Designing a minibinder against a Xenorhabdus ParE-like toxin

The starting design was a helical minibinder of 75 residues, modelled against a ParE-like toxin domain-containing protein from Xenorhabdus.

Target sequence, possibly a single domain of that protein: MMICHSRTPEKIMSKAKMQLNRFKQGERISRKVKCTGKQKGAYSTLKINVGAFWRLLSRDAGKNWELMTHERYNKEILK

Starting design: MSQQQQQQEQQLKEAIARILRRNLDEDVDDDEAVDRAYNQLRRLIRMLAALNGEDVSEETIDSYVEKLTIEFASQ

Predicted structure:
């Protein structure tokens, strides 16, 4: 399941859905994310790149994903 | 603003547009390639701000990057 914030361009949403299909098909396009805040030691946090400037972030090992800008992603992984 | 400064500004804007277009259309799964594109975009935006006499923080550069990436992808 994927959520996105308002103002996400349609091109980016379409590309994100394509990246999630690739992930679901077993392609190794996700990376484990090292959280520096209260989430240390969690292996459940994953990211997928959506072009150079957007990210999909999962906090539950790929069950639910949030689409966001690179700038917001950087803030989110510090929590 | 001088003609030389106007030409330099236009060159920076064109370079920014090229980075945005290229990285919108390409499949970029490599983190190092993504980081290079992002850092290059930030550098060009910083240069443009300096050319216009703006003293901007890194947080303001982040905001400009975010606005431009959204606007370009919305066209």
């Amino acid at each position: 399941m994927m959520i996105c914030h308002s103002r996400t361009p349609e091109k980016i949403m379409s590309k994100a859905k394509m990246q999630l299909n690739r992930f679901k098909q077993g392609e190794r396009i996700s990376r484990k994310v090292k959280c520096t805040g209260k989430q240390k030691g969690a292996y459940s946090t994953l990211k997928i790149n959506v072009g150079a400037f957007w990210r999909l972030l999962s906090r539950d090992a790929g069950k639910n994903w949030e689409l966001m800008t690179h700038e917001r992603y950087n803030k989110e992984i510090l929590k | 603003m001088s003609q030389q400064q106007q030409q330099q500004e236009q060159q920076l804007k064109e370079a920014i547009a090229r980075i945005l277009r290229r990285n919108l259309d390409e499949d970029v799964d490599d983190d190092e390639a993504v980081d290079r594109a992002y850092n290059q975009l930030r550098r060009l935006i910083r240069m443009l701000a300096a050319l216009n006499g703006e003293d901007v923080s890194e947080e303001t550069i982040d905001s400009y990057v975010e606005k431009l990436t959204i606007e370009f992808a919305s066209q």

Every structure and outcome described here came from computational prediction, and none was measured.

The binder's three helices gathered around a target loop bearing A52 and F53. Binder L20, N23, Y38, L41 and T69 lay against the F53 ring, and binder V34 against A52. On one flank, binder D27 and D29 formed salt bridges with target R22, while binder D31 paired with target R31 and K47. On the other, helix 3 ran across target E71, T69, W54, P9 and I12. Each trial mutated the best design so far, called the incumbent, and was judged against it.

1. D31->M, in helix 2, had a negative predicted effect. Besides its salt bridges to target R31 and K47, the aspartate had hydrogen-bonded to target N49. Methionine only grazed target K47, N49, R55 and H70. A nonpolar side chain probably had little to offer this basic, polar patch, and the starting design remained the incumbent.

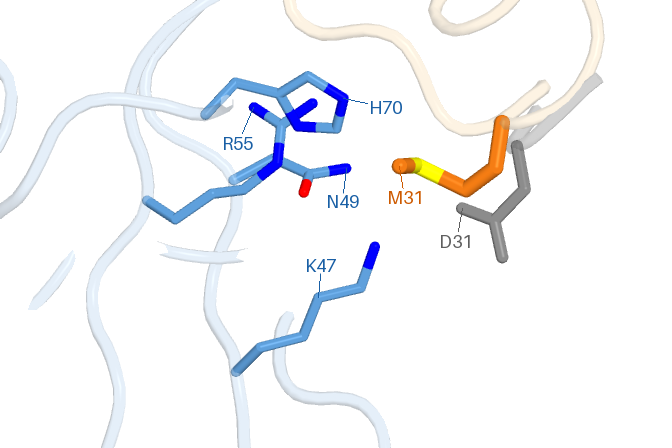
D31->M near target K47, N49, R55 and H70, with the old side chain in gray, the new one in orange and target residues in blue. Throughout, dashed lines are the polar contacts of just the one model drawn; the text goes by what most predictions agree on, which may be fewer bonds.

2. N23->D, D62->S and T69->S together were predicted to be very harmful. Binder N23 had rested against target A52 and F53, binder T69 had lain on target F53 and W54, and binder D62 had hardly reached target E71. The variant could not be placed reliably on the target, so there were no new contacts to show which mutation was responsible.

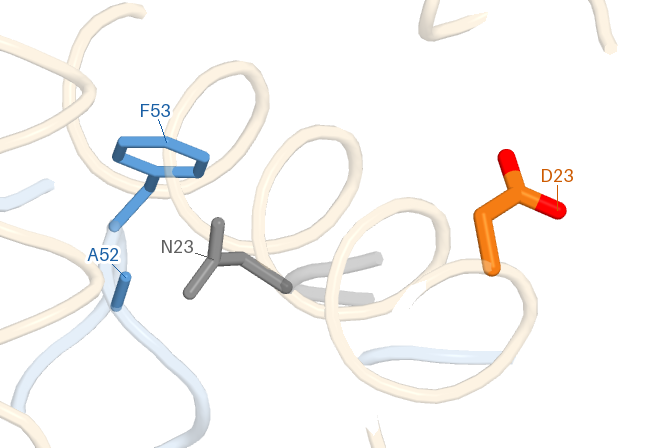
N23->D beside target A52 and F53, with the variant overlaid on the earlier pose.

3. D62->S alone was expected to enhance affinity. In helix 3, the aspartate had held a negative charge near target E71 while scarcely touching it. Serine settled against E71 and hydrogen-bonded to both it and target K75, plausibly replacing repulsion with a small, neutral hydrogen-bond partner. Elsewhere, binder R42 gained a salt bridge to target E71, binder Y38 a hydrogen bond to target N74, and binder I19 contact with target F53. This variant became the incumbent.

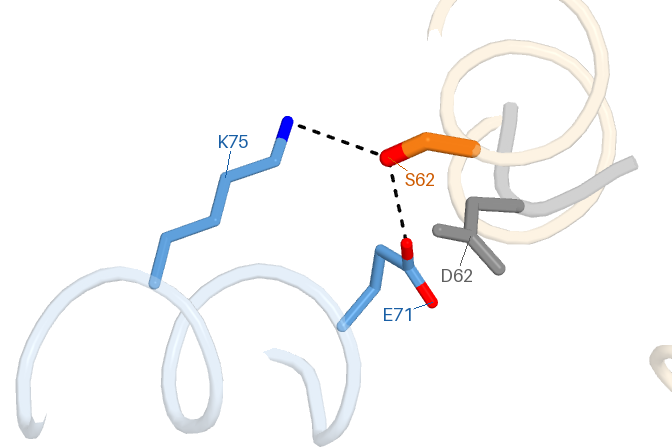
D62->S with target E71 and K75.

4. The combination of D31->E, A37->T and I70->M was expected to reduce affinity. The longer acid at position 31 kept target K47 but exchanged target R31 and N49 for R55 and H70. Binder T37 met target F53 more fully than alanine had, and binder M70 kept target W54 while trading target T69 for P9. Binder I19, D29 and V34 also lost contacts, although others appeared. The cost could not be assigned to one mutation, and none was kept.

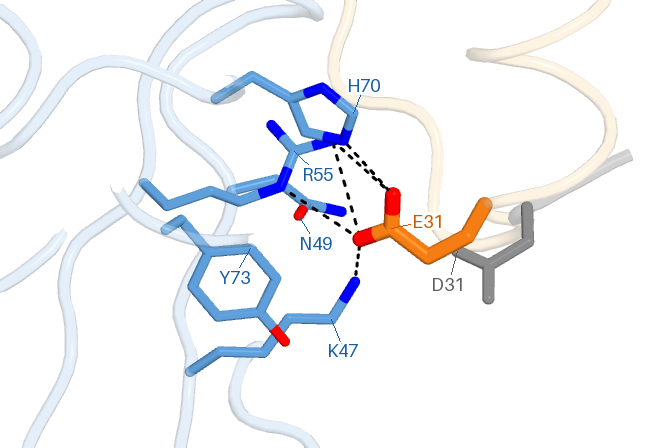
D31->E among target K47, N49, R55, H70 and Y73, with the old binder overlaid on the new pose.

5. For L24->V, D27->G and V65->A, the predicted effect was strongly negative. Binder L24 had made a backbone hydrogen bond to target K15, binder D27 had skimmed target K15 and R22, and binder V65 had leaned on target E71. No dependable pose emerged. Valine suits helices less well than leucine, glycine loosens loops and alanine fills less space, so any of these might have contributed.

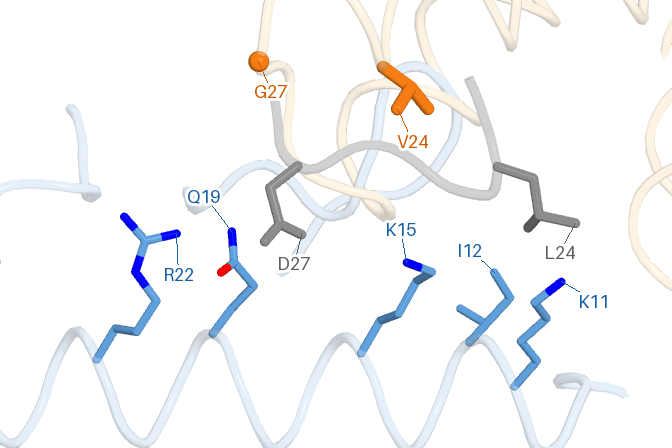
L24->V and D27->G overlaid on the earlier pose, near target K11, I12, K15, Q19 and R22.

6. E66->M was expected to reduce affinity sharply. This helix 3 glutamate had hydrogen-bonded to target T69 and lain against target T69 and E71. With methionine, the binder's placement became uncertain. Methionine has similar reach but is a poor hydrogen-bond acceptor, which suggested that the carboxylate mattered despite the acidic target residue nearby.

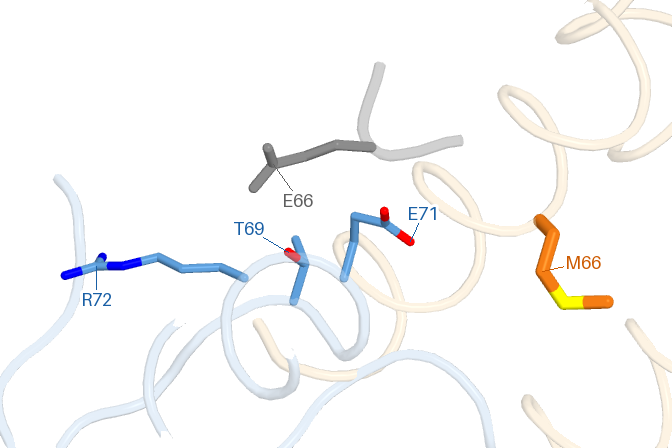
E66->M overlaid on the earlier pose, beside target T69, E71 and R72.

7. D25->E was predicted to be harmless, though no improvement. The aspartate in helix 1 had formed a salt bridge with target K11, whereas glutamate found no lasting partner. The hydrogen bond from binder S62 to target K75 also disappeared. Neither interaction seemed essential here, and the incumbent kept D25.

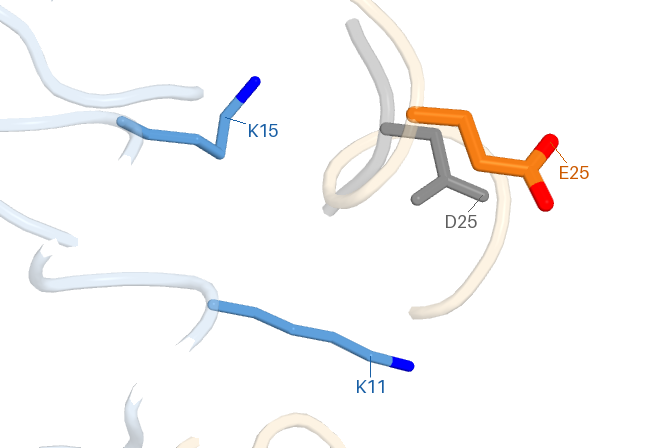
D25->E with target K11 and K15.

8. Together, N23->M, V28->K and D29->Q had a negative predicted effect. Methionine covered target A52 and F53 as asparagine had. In the binder's loop, V28 had made a backbone hydrogen bond to target N49 and D29 a salt bridge to target R22, and neither replacement held a stable contact. Making this loop more positive beside a basic surface may have hurt, but the mutations were not separated, and binder I19, Y38 and S62 lost contacts too.

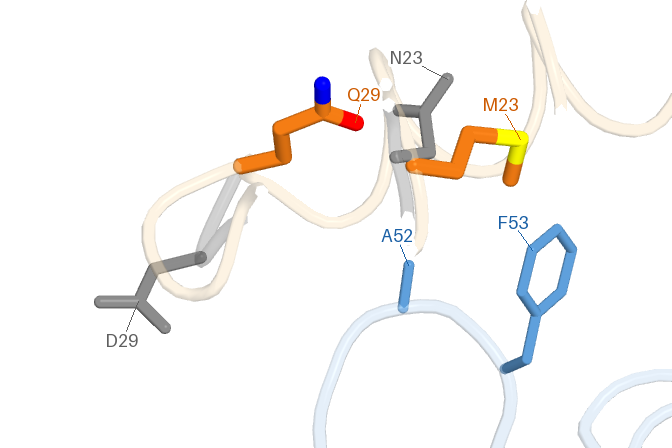
D29->Q and N23->M with target A52 and F53, the old binder overlaid on the new pose.

9. E26->I, Y38->N and E66->D were predicted to be harmful as a set. Binder position 26 stayed peripheral, and binder D66 preserved the glutamate's contacts, including the hydrogen bond to target T69. The clearest change was at position 38. Asparagine still met target F53 and H70, and it hydrogen-bonded to H70 and the backbone of target A52, but it lacked the tyrosine's bonds to target E71 and N74. That shorter reach was a plausible, unproven cause.

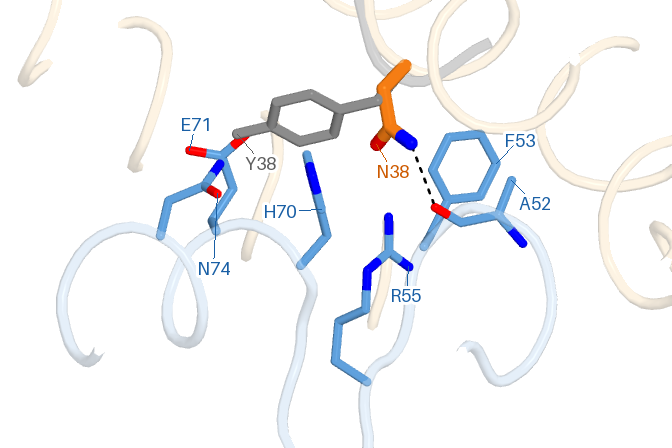
Y38->N among target A52, F53, R55, H70, E71 and N74.

10. I70->Y had a positive predicted effect. Isoleucine had touched target W54 and T69, and tyrosine kept both while extending to target R7 and P9. Nearby, binder T69 gained contact with target T69, and binder A73 with target W54. The broad ring probably covered this proline and tryptophan surface better than isoleucine or the methionine of trial 4. Y70 joined S62 in the incumbent.

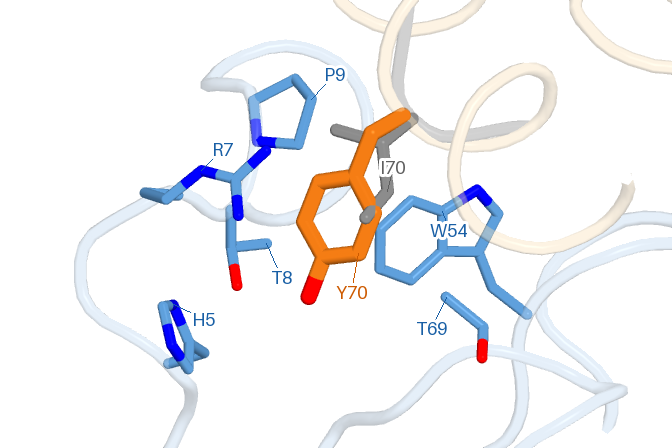
I70->Y with target R7, P9, W54 and T69.

11. Binder T69->A was expected to reduce affinity. Threonine had contacted target W54 and T69, but alanine reached only W54. Binder S62 also lost its packing against target E71 and its bond to target K75, and binder A73 left target W54. The smaller side chain may have loosened the seating of helix 3, and the incumbent was unchanged.

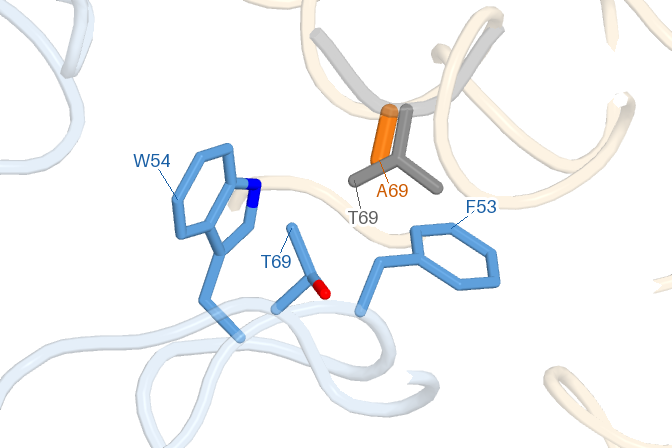
Binder T69->A beside target F53, W54 and T69.

12. The predicted effect of A37->P, R42->K and S74->A was negative. Local contacts did not explain it: binder K42 preserved the salt bridge to target E71, while binder P37 and A74 made closer contact with target A52 and P9, respectively. Proline lacks the backbone hydrogen that helical bonding needs, so it may have strained helix 2, where binder D31 lost its bond to target N49. It was not tested alone, however.

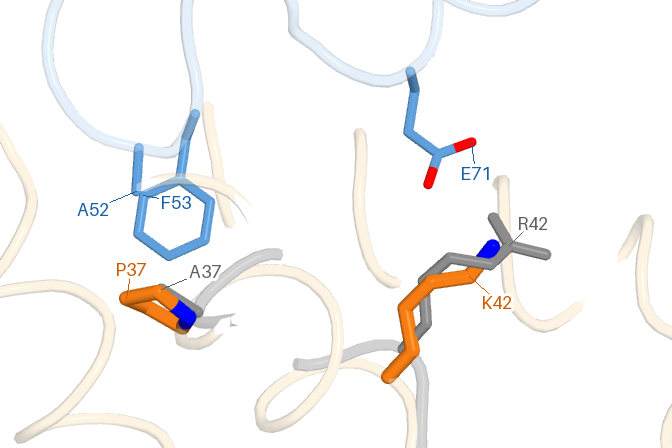
A37->P and R42->K with target A52, F53 and E71.

13. S62->A was predicted to be severely harmful. It removed the hydroxyl that had hydrogen-bonded to target E71 and K75, and no trustworthy pose remained. This pointed to a preference for a polar side chain beside those charged residues. The lost bonds did not fully explain the size of the drop, since the starting design had docked without them.

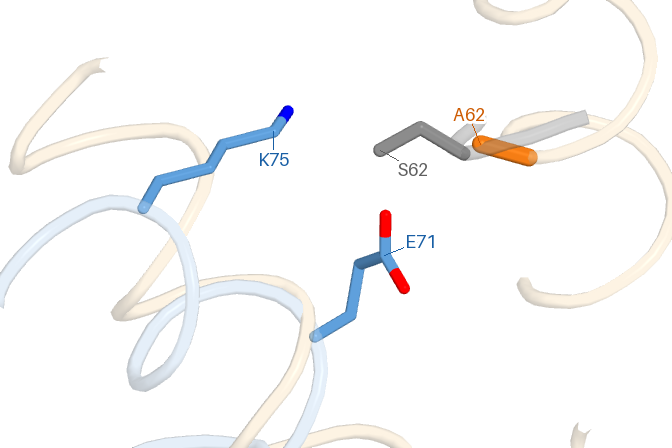
S62->A overlaid on the earlier pose, next to target E71 and K75.

14. E66->R had a strongly negative predicted effect. A positive charge might seem suited to the neighborhood of target E71, yet the variant had no reliable placement. Like methionine, arginine removed the carboxylate that hydrogen-bonded to target T69, a bond that aspartate had preserved. Its bulk, and its charge near target R72, may have added to the cost.

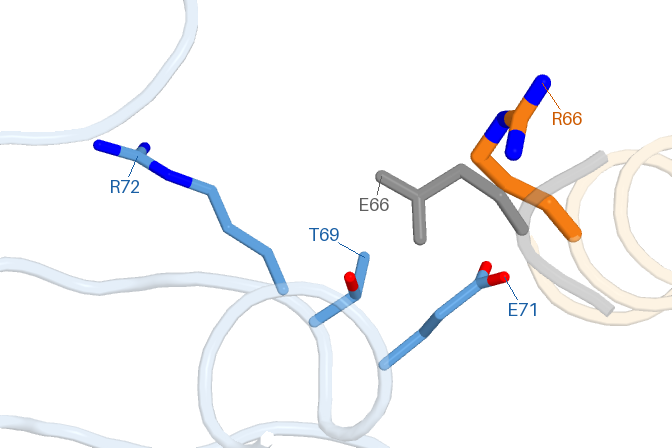
E66->R with target T69, E71 and R72.

15. E26->K, D31->N and V34->T were together expected to reduce affinity greatly. Binder K26 only brushed the target, and binder T34 sat on target A52 as valine had. Binder N31 kept the hydrogen bond to target N49 but lost the salt bridges to target R31 and K47. As in trial 1, losing that charge was a likely cause, although placing a lysine near target K15 could also have contributed.

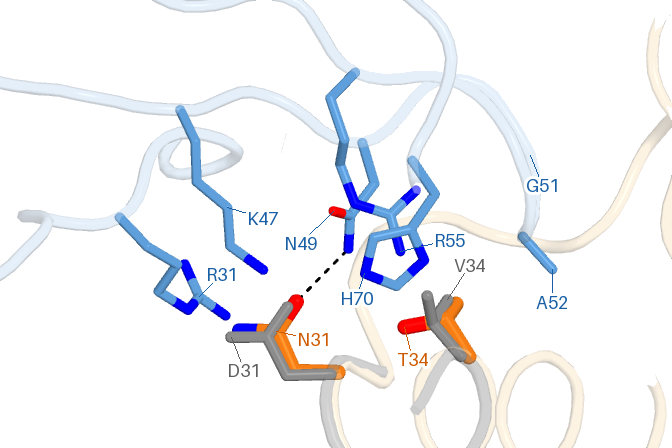
V34->T and D31->N among target R31, K47, N49, G51 and A52.

16. N23->D, V34->Q and T69->A were predicted to be helpful in combination. Binder D23 kept target A52 and F53, adding contact with target G51 and a hydrogen bond to the A52 backbone. Binder Q34 kept target A52, reached G51 and hydrogen-bonded to target N49, while binder A69 again touched only target W54. Salt bridges also appeared from binder D27 to target K15 and from binder E59 to target K75. Because T69->A alone had been unfavorable, the gain probably came from one or both of its companions, though N23->D had also been part of the poor trial 2 variant. All three mutations entered the incumbent.

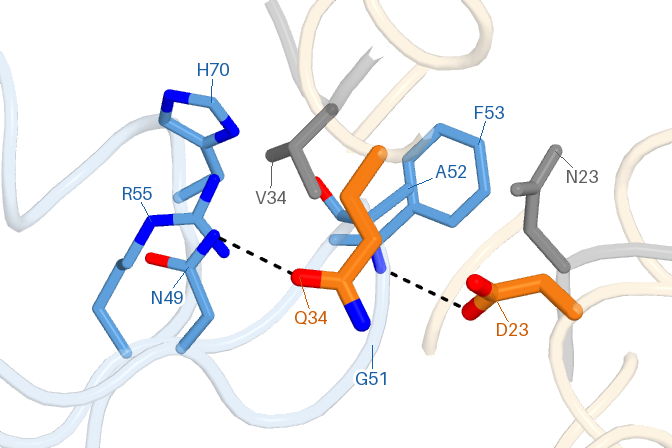
N23->D and V34->Q with target N49, G51, A52 and F53.

17. A73->I was predicted to be harmful. Alanine had nestled against target P9 and I12, whereas isoleucine met target P9 and K11. Binder L24 gained packing but lost its backbone bond to target K15, and the salt bridges from binder D27 and E59 vanished. The bulkier side chain may have nudged the binder out of position, and alanine was retained.

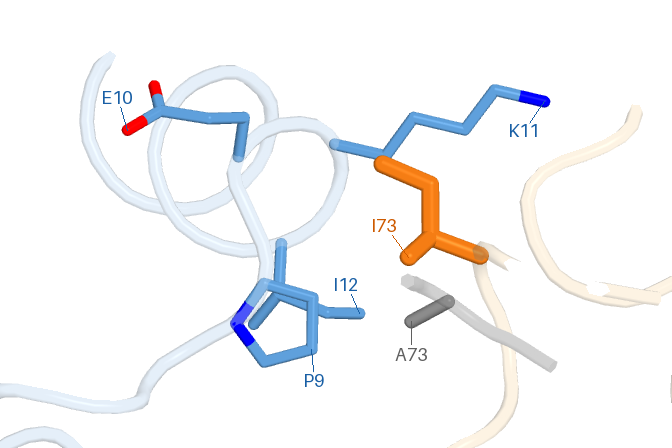
A73->I beside target P9, E10, K11 and I12.

The best design overall came from trial 16 and carried N23->D, V34->Q, D62->S, T69->A and I70->Y. Its interface was modelled with confidence, and the combined predicted effect relative to the start was strongly positive.

Final design: MSQQQQQQEQQLKEAIARILRRDLDEDVDDDEAQDRAYNQLRRLIRMLAALNGEDVSEETISSYVEKLAYEFASQ

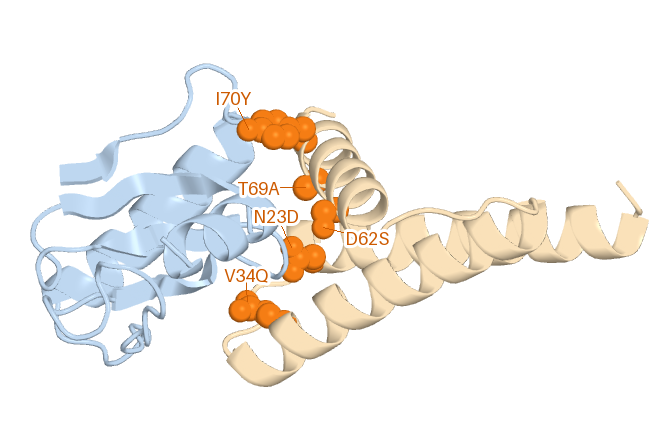
The whole final complex, with the target in pale blue, the binder in pale orange and side chains that differ from the start as orange spheres.

For this target, the predictions favored a largely nonpolar cradle around target F53, built from binder I19, L20, Y38, L41 and V65. Tyrosine at position 38 also reached target E71 and N74. Over target P9 and W54, the predictions favored a broad aromatic ring at binder position 70, with a small residue at 73 beside target I12. Along target N49, G51 and A52, they favored the polar binder residues D23 and Q34, although these succeeded only within a group of mutations, and the accompanying A69 showed no benefit of its own.

Around that center, the predictions favored specific polar partners: aspartate at binder position 31 for the basic patch at target R31 and K47, serine at 62 for target E71, and a carboxylate at 66 for target T69. Binder D27 and D29 complemented target K15 and R22, and a basic residue at binder position 42 paired with target E71. The changes to avoid, on these predictions, were removing the acid at 31 or 66, removing the hydroxyl at 62 and adding bulk at 73. Weaker evidence from combined mutations also argued against shortening Y38, making the binder's acidic loop more positive and putting proline in helix 2.